The binder covers a mostly helical surface of a MarR family winged helix-turn-helix transcriptional regulator from Actinomycetes. It lies along a target helix where arginines are interspersed with small and aliphatic side chains, crosses a short loop, and reaches the helices beyond. The binder itself is a two-helix miniprotein of 70 residues.

Target sequence: MTDPSSTPPAARPETAAETTAESGGALSEDAVVRLRLVIARLNRQMAQAASGKDLTFAQLSALARVEQYGPLRLGELAARERVAVPSMIRTVGPLTAAGLVAKTPDPLDGRSQLLELTAAGLDAITRIRRERSALLAHRSGRLTPRQCRDLEAAIPVLELLLDEPEPTAPVADTATGTSSDAGTAG

Starting binder: AEELKKEFKKARKEADEELDEIDAKLQELFRKNASAEELEKEGAKFDTVFFASQARFQELLYLIAEAEAQ

Predicted starting complex, target first:
């Protein structure tokens, strides 16, 4: 029996059982939890398997941002990572000490410093990415050919879950659609 | 600095061992199609250990860098 028209009354906030039967385009609660945990576990396992295991996730994220947006000020990096400046100082200090990030004077403000990758930093993040990809490729050997095709088919669907915009070329300013919806609870 | 580096390697090893045990439990729960409630309970342990270890690693790496800069 199909409901003859999109029903207007949305006034049933009584029991969760009635509202959980939404149709079309929603993952079940179980699937959401499983997906979130699988993503977290795979991400950690990739980090364990690579030469970057001596770096924290915050450090790897900071390296990637410096590669993408450098040269940039530490305050700009902190804003992009959504952390306070003191936290970013603690993240970047070890990267500078390891020679992966360099600080250079800002030519527009000599009291400020810009962060940029060194050659060693670029080599490190490139190697870490390659090693993480190699882990996934190796792990895919556990799958049957059908399972590989299923996983490959899922990738573009997973991409739809990401925020836009996608980075391309030097036209980064055209992608202002990162506003999103709503800070919902949760 | 050398004592801090040993502490970092120890902290990482201990965290990895604990997370590997939690991973094994989660993998078993996945295989059994456990409920979201069971998965969340074990997943909360994963989150707690993971984020605490990341915070500890951050502190140790910072202290190592400070010690080497002096």
């Amino acid at each position: 029996m199909t409901d003859p028209s999109s029903t207007p009354p949305a006034a049933r906030p009584e029991t969760a059982a009635e509202t959980t039967a939404e149709s079309g385009g929603a993952l079940s609660e179980d699937a959401v939890v499983r997906l979130r945990l699988v993503i977290a576990r795979l991400n950690r396992q990739m980090a364990q398997a690579a030469s970057g295991k001596d770096l924290t996730f915050a450090q790897l994220s900071a390296l990637a941002r410096v590669e993408q947006y450098g040269p940039l000020r530490l305050g700009e990096l902190a804003a992009r990572e959504r952390v306070a400046v003191p936290s970013m100082i603690r993240t970047v200090g070890p990267l500078t000490a390891a020679g992966l990030v360099a600080k250079t004077p800002d030519p527009l403000d000599g009291r400020s410093q810009l962060l940029e990758l060194t050659a060693a930093g670029l080599d490190a993040i490139t190697r870490i990415r390659r090693e993480r990809s190699a882990l996934l490729a190796h792990r895919s050997g556990r799958l049957t050919p059908r399972q590989c095709r299923d996983l490959e088919a899922a990738i573009p669907v997973l991409e739809l879950l990401l925020d836009e915009p996608e980075p391309t070329a030097p036209v980064a300013d055209t992608a202002t659609g990162t506003s999103s919806d709503a800070g919902t609870a949760g | 600095a050398e004592e801090l580096k040993k502490e970092f390697k120890k902290a990482r090893k201990e965290a990895d061992e604990e997370l590997d045990e939690i991973d094994a439990k989660l993998q078993e729960l996945f295989r059994k199609n456990a409920s979201a409630e069971e998965l969340e309970k074990e997943g909360a342990k994963f989150d707690t250990v993971f984020f605490a270890s990341q915070a500890r690693f951050q502190e140790l790496l910072y202290l190592i860098a400070e010690a080497e800069a002096q």

All structures and effects of sequence changes described here are computed, not measured. Each mutant is built on the best design so far, called the current lead, and every substitution is in the binder.

## Mutant 1: positions 16, 30 and 65

With Asp16 to Glu, Phe30 to Tyr and Ala65 to Arg in place, predicted binding falls sharply. In the starting design, Asp16 forms a salt bridge with target Arg44, Phe30 rests against target Arg34, Leu37 and Val38, and Ala65 touches target Pro94. All three replacements are larger, but the mutant cannot be placed reliably, so its contacts offer no explanation.

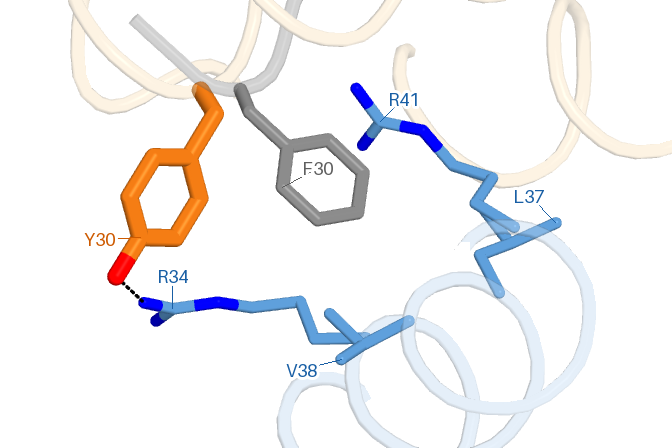
Phe30 to Tyr near target Arg34, Leu37, Val38 and Arg41, with the old side chain gray, the new one orange and target residues blue. The close-ups each come from a single predicted structure, whose polar contacts are dashed; the description keeps to bonds found in a majority of the models.

## Mutant 2: positions 16, 36 and 39

Grafting Asp16 to Ser, Ala36 to Met and Leu39 to Met onto the current lead loosens its predicted grip. Ser16 trades the salt bridge with target Arg44 for a hydrogen bond to target Gln48. At the start of the binder's second helix, Met36 loses touch with target Asp30, and Met39 with target Val33. The flexible methionines may fit this patch less snugly.

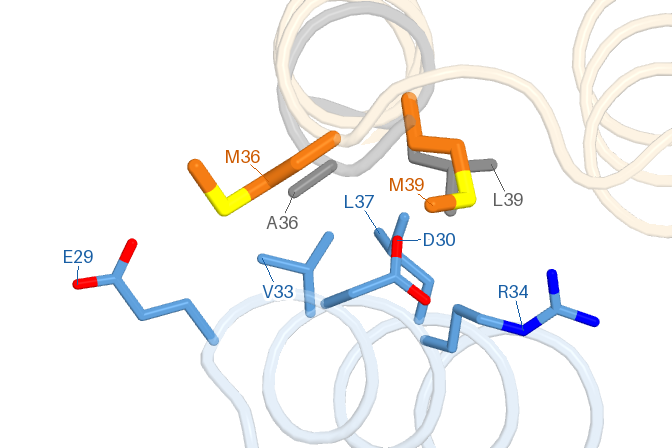
Ala36 to Met and Leu39 to Met beside target Glu29, Asp30, Val33, Arg34 and Leu37.

## Mutant 3: positions 30 and 65

Phe30 to Tyr with Ala65 to His produces much looser modelled binding than the current lead. Again no dependable complex emerges. Tyrosine's hydroxyl may be unwelcome beside target Leu37 and Val38, or histidine may crowd target Pro94. The same two positions changed in mutant 1, so their effects remain entangled.

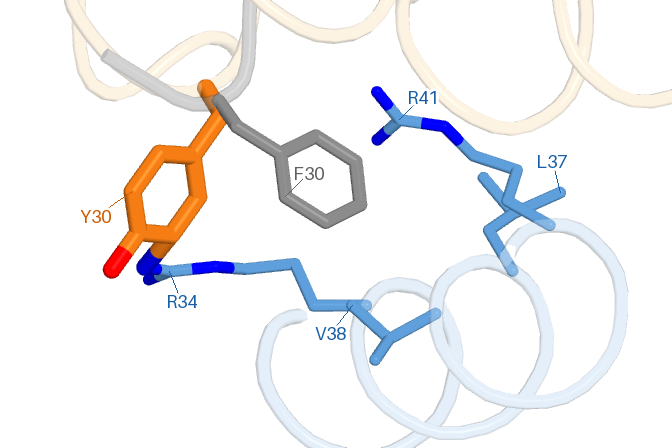
Phe30 to Tyr among target Arg34, Leu37, Val38 and Arg41.

## Mutant 4: positions 30 and 33

If Phe30 to Trp and Asn33 to Leu are made, the binder is expected to bind far worse. Asn33, in the loop between the binder's helices, only grazes target Arg34. The mutant's placement is uncertain, but tryptophan could be too bulky for the Phe30 site, and removing asparagine could disturb the turn.

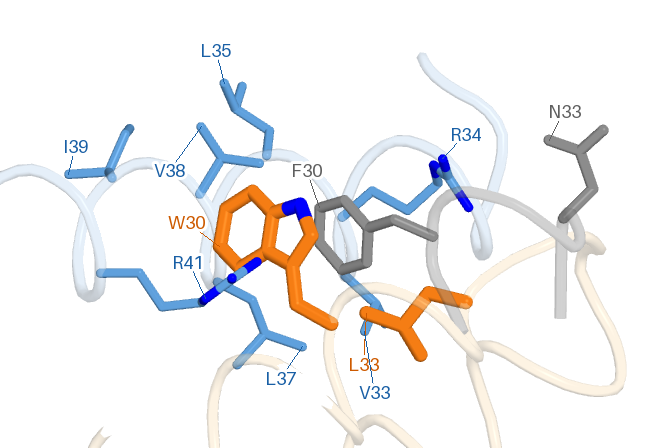
Phe30 to Trp and Asn33 to Leu, laid onto the earlier design's pose near target Val33, Arg34, Leu37 and Val38.

## Mutant 5: positions 30, 58, 59 and 65

The effect of Phe30 to Asp, Gln58 to Leu, Glu59 to Tyr and Ala65 to Ile is that predicted binding gets much weaker. No trustworthy pose results. Aspartate puts a charge where a ring met greasy side chains, while leucine cannot make the hydrogen bonds of Gln58 to target Thr91 and the Arg90 backbone. Either could be costly, as could the added bulk near target Arg90 and Pro94.

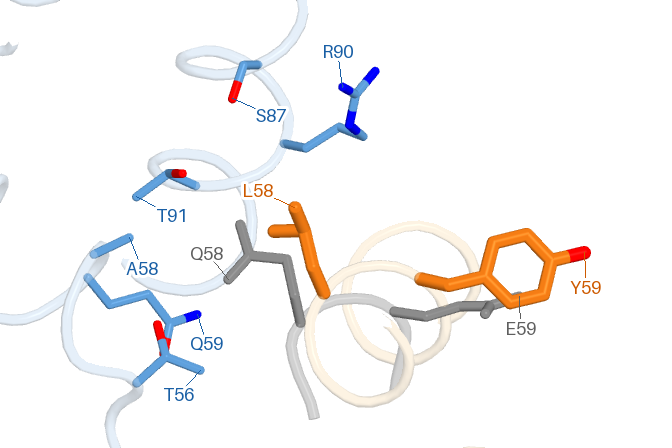
Gln58 to Leu and Glu59 to Tyr near target Thr56, Arg90 and Thr91.

## Mutant 6: positions 16 and 58

The pair Asp16 to Asn and Gln58 to Asn outperforms the current lead in the predictions. Asn16 hydrogen bonds to target Arg44 in place of the salt bridge. The shorter Asn58 gives up the target's Arg90 backbone but bonds to both Thr56 and Thr91, suggesting that its amide fits well between them. Binder Gln27 also gains a hydrogen bond to target Arg41. Both substitutions are carried forward and share the credit.

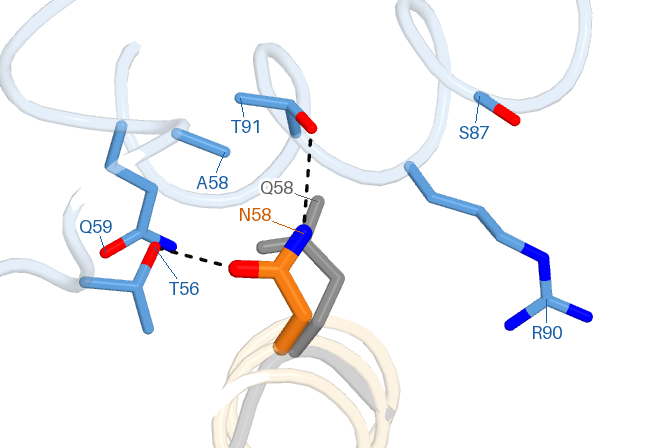
Gln58 to Asn among target Thr56, Gln59, Arg90 and Thr91.

## Mutant 7: positions 12, 39, 46 and 58

With Arg12 to Leu, Leu39 to Met, Phe46 to Tyr and Asn58 to Ser in place, computed binding drops steeply. In the lead, Arg12 only skims the target loop, Leu39 meets target Val33 and Arg34, and Phe46 lies against target Ala40, Arg41 and Arg44. Serine may be too short to link the target threonines as Asn58 does, but without a reliable pose the cause stays open.

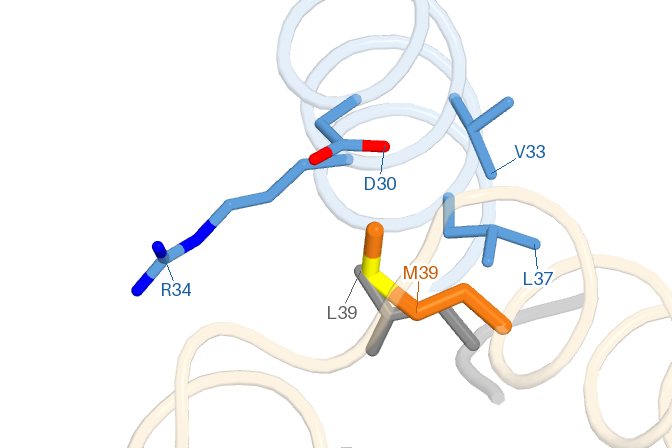
Leu39 to Met beside target Asp30, Val33, Arg34 and Leu37.

## Mutant 8: positions 12, 27 and 40

Grafting Arg12 to Trp, Gln27 to Met and Glu40 to Asp onto the current lead greatly loosens its modelled grip. Tryptophan adds bulk by target Lys53 and Asp54, methionine lacks the amide that bonded to target Arg41, and aspartate shortens the acid paired with target Arg36. The prediction settles on no clear arrangement to distinguish these possibilities.

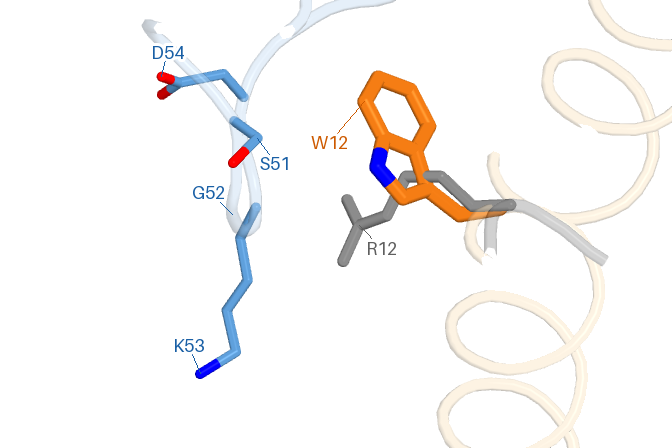
Arg12 to Trp beside target Ser51, Gly52, Lys53 and Asp54.

## Mutant 9: positions 16 and 23

Asn16 to Leu with Asp23 to Gln produces far looser predicted binding. Leu16 loses the hydrogen bonds to target Arg44, and Gln23 loses the salt bridges to target Arg41 and Arg44 and the bond to Gln45. Binder Leu19 and Asp20 also let go of that Arg44, although binder Phe51 now touches it. This face of the first helix appears to depend on polar partners for the arginines.

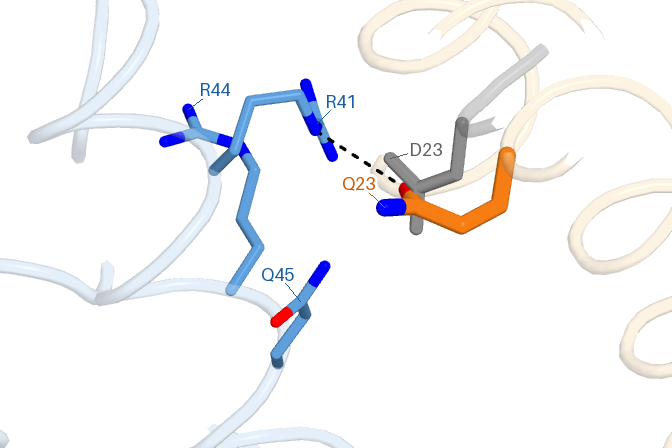
Asp23 to Gln facing target Arg41, Arg44 and Gln45.

## Mutant 10: positions 16, 29 and 40

If Asn16 to Asp, Leu29 to Arg and Glu40 to Leu are made, the binder is predicted to bind worse. Asp16 restores its salt bridge with target Arg44, while Leu40 keeps contact with target Val33 but loses the pairing with Arg36. Position 29, previously clear of the target, now brings a positive charge near target Arg34. Repulsion there is possible, though unproven.

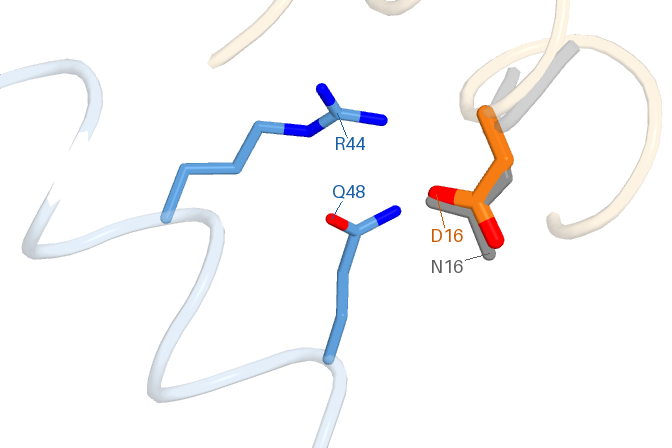
Asn16 to Asp near target Arg44 and Gln48.

## Mutant 11: positions 20, 26, 40 and 62

The effect of Asp20 to Glu, Leu26 to Ile, Glu40 to Thr and Tyr62 to Ala is much weaker modelled binding. Despite keeping its charge, Glu20 loses the salt bridge with target Arg44. Thr40 loses the one with target Arg36 and scarcely reaches Val33, and Ala62 no longer covers target Pro94. Ile26 still meets target Arg41. Losses spread along the interface probably add up.

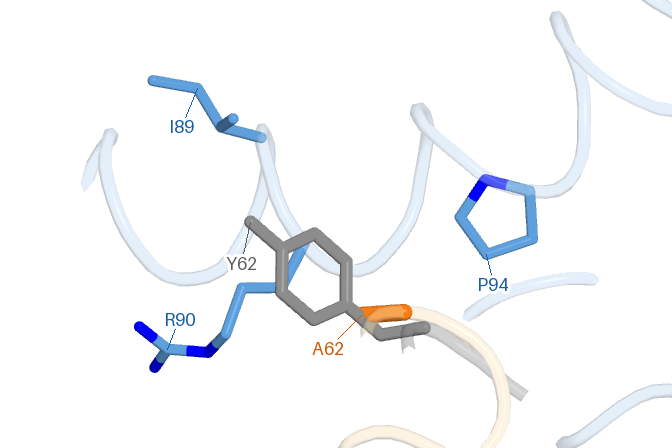
Tyr62 to Ala near target Ile89, Arg90 and Pro94.

## Mutant 12: positions 31, 54 and 57

The set Arg31 to Asp, Gln54 to Glu and Phe57 to Ala beats the current lead in predicted binding. Glu54 keeps the hydrogen bond to the backbone of target Phe57 and adds packing against target Thr56, while binder Leu39 now reaches target Leu37. Binder positions 31 and 57 make little or no contact before or after. A more negative binder may suit this arginine-rich surface, and all three substitutions are kept.

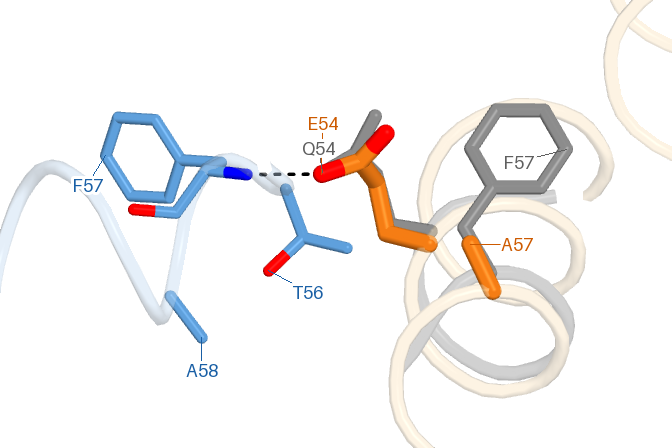
Gln54 to Glu and Phe57 to Ala beside target Thr56, Phe57 and Ala58.

## Mutant 13: positions 30 and 39

With Phe30 to Leu and Leu39 to Lys in place, modelled binding falls a long way. Leu30 retains only target Arg34, leaving Leu37 and Val38. Lys39 gains a salt bridge with target Asp30, but abandons its packing and sits near the like charge of target Arg34. The new ion pair seems a poor exchange for the hydrophobic cluster.

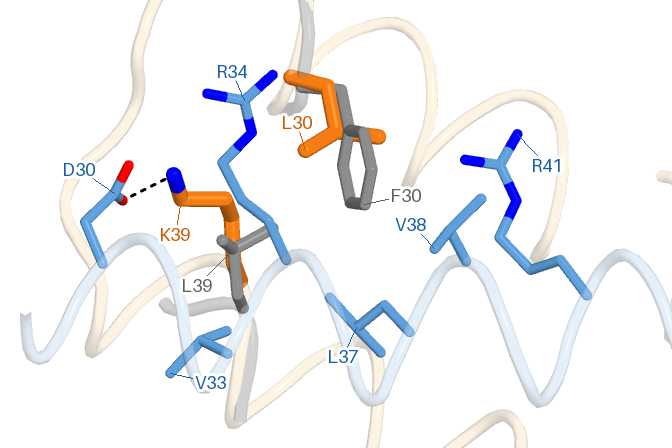
Leu39 to Lys and Phe30 to Leu among target Asp30, Val33, Arg34, Leu37 and Val38.

## Mutant 14: positions 23, 27, 36 and 61

Grafting Asp23 to Glu, Gln27 to Glu, Ala36 to Asn and Leu61 to Gln onto the current lead loosens its computed grip. Both glutamates pair with target Arg41, and Glu23 also reaches target Arg44 and Gln45. Gln61 stays on target Pro94 and bonds to the Asp54 backbone. Asn36 loses target Glu29 and the backbone bond to Asp30. The contacts do not readily explain the decline, a reminder that extra polar bonds need not help.

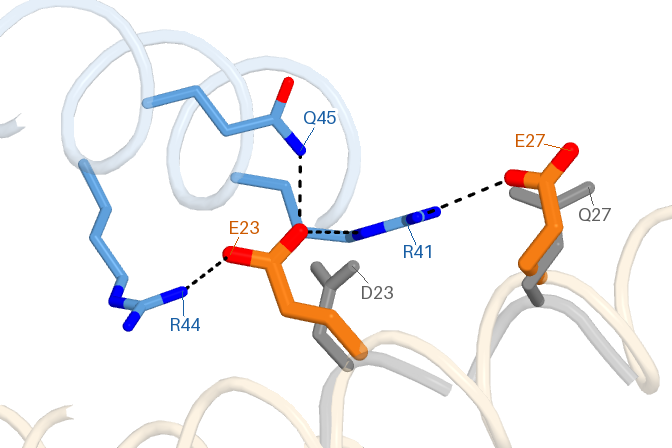
Asp23 to Glu and Gln27 to Glu facing target Arg41, Arg44 and Gln45.

## Mutant 15: positions 19, 23 and 26

Leu19 to Ile, Asp23 to Glu and Leu26 to Gln together produce looser predicted binding. Ile19 still touches target Arg44, but Glu23 shifts the salt bridge from target Arg41 to Arg44. Gln26 only brushes that Arg41, and binder Phe46 loses contact with it. Arginine has a hydrocarbon stem as well as a charged tip, and uncovering the stem may be the cost.

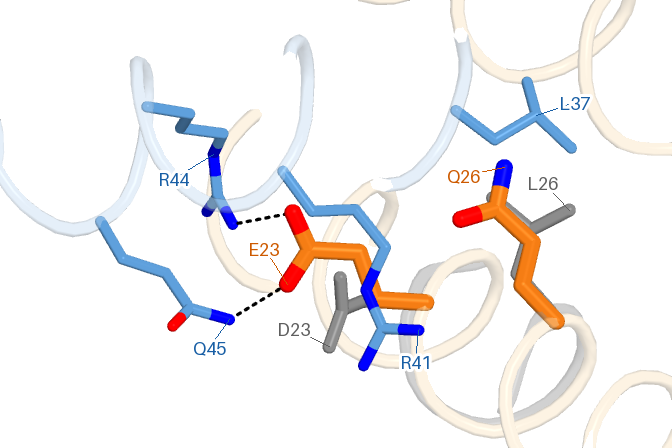
Asp23 to Glu and Leu26 to Gln near target Leu37, Arg41, Arg44 and Gln45.

## Mutant 16: positions 20 and 39

If Asp20 to Tyr and Leu39 to Met are made, binding is expected to worsen. Tyr20 forfeits the salt bridge with target Arg44 and finds no lasting partner, while Met39 loses target Leu37. Binder Phe46 also slips off target Ala40 and Arg41, suggesting that the disturbance spreads beyond the substituted sites.

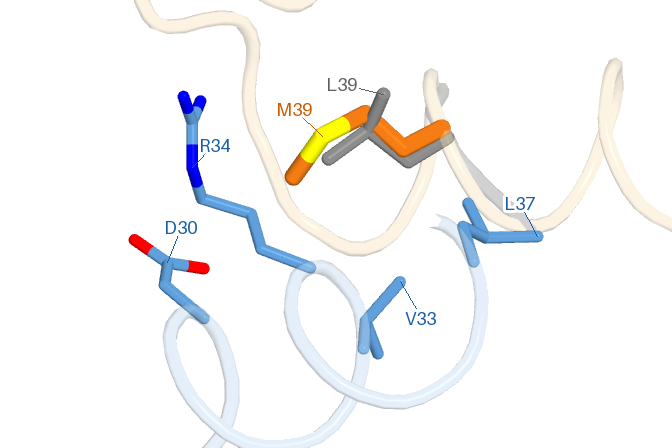
Leu39 to Met near target Asp30, Val33, Arg34 and Leu37.

## Mutant 17: positions 26, 36, 40 and 51

The effect of Leu26 to Ile, Ala36 to Lys, Glu40 to Leu and Phe51 to Asn is that predicted binding gets stronger. Ile26 now touches target Leu37 as well as Arg41. Lys36 leaves target Asp30 but forms a salt bridge with Glu29, plausibly exploiting this acidic end of the site. Leu40 stays on target Val33 without the Arg36 pairing, and position 51 remains out of contact. All four are carried forward. Ile26 and Leu40 each appeared in an unsuccessful mutant, so a combination's result is no verdict on each member.

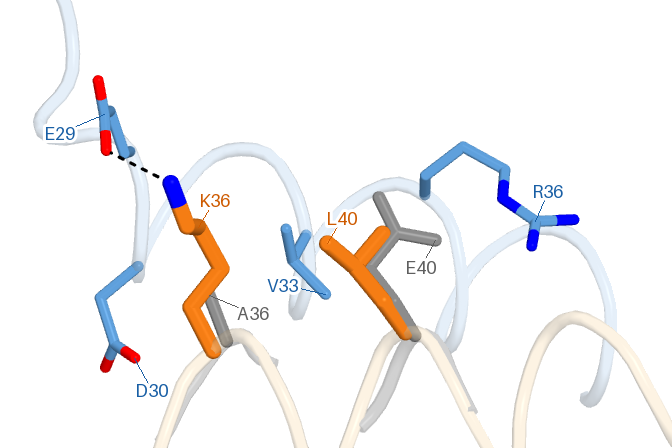
Ala36 to Lys and Glu40 to Leu beside target Glu29, Asp30, Val33 and Arg36.

## Mutant 18: positions 30, 57 and 62

The set Phe30 to Leu, Ala57 to Glu and Tyr62 to Trp falls far short of the current lead in predicted binding. Glu57 remains marginal, and Trp62 keeps target Arg90 and Pro94. Leu30 again loses target Leu37 and Val38, while binder Leu39 and Phe50 part from target Arg34 and Arg44, respectively. The missing phenyl ring is the likeliest cause.

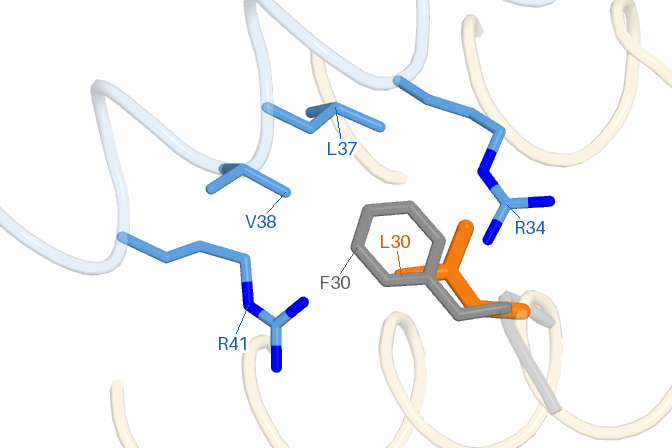
Phe30 to Leu among target Arg34, Leu37, Val38 and Arg41.

## What this target wants from a binder

Mutant 17 is the best design, with a confidently modelled interface and far better predicted binding than the start. It combines the substitutions of mutants 6, 12 and 17.

Final binder: AEELKKEFKKARKEANEELDEIDAKIQELFDKNASKEELLKEGAKFDTVFNASEARANELLYLIAEAEAQ

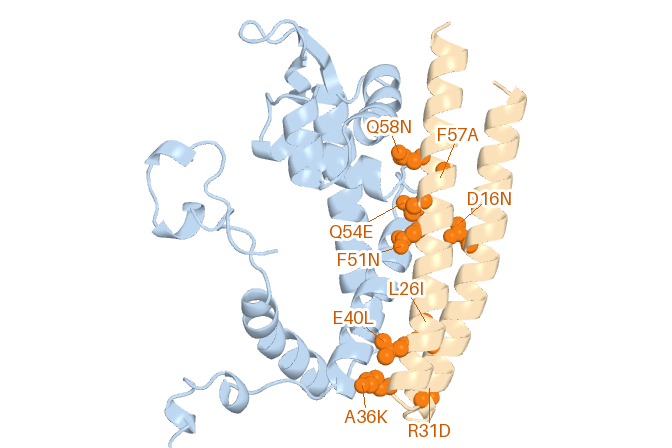
The final complex, with the target pale blue, the binder pale orange and side chains that differ from the start as orange spheres.

No substitution was tested alone, so these preferences are inferred from combinations. The predictions favor a hydrophobic cluster over target Val33, Leu37 and Val38, built from binder Phe30, Leu39, Ile26 and Leu40. Every mutant that replaces Phe30 fares far worse, and every replacement of Leu39 accompanies a decline. Beside the cluster, binder Lys36 complements target Glu29.

At target Arg41 and Arg44, the predictions favor short acids at binder positions 20 and 23, amides at 16 and 27, and nonpolar packing from Leu19, Phe46 and Phe50. Farther along, binder Glu54 bonds to the target backbone, Asn58 links target Thr56 and Thr91, and Leu61, Tyr62 and Ala65 cover target Pro94.

The predictions argue against resizing the Phe30 ring or making it polar, lengthening or neutralizing Asp20 and Asp23, placing positive charge beside target Arg34, and sacrificing close packing for an extra salt bridge.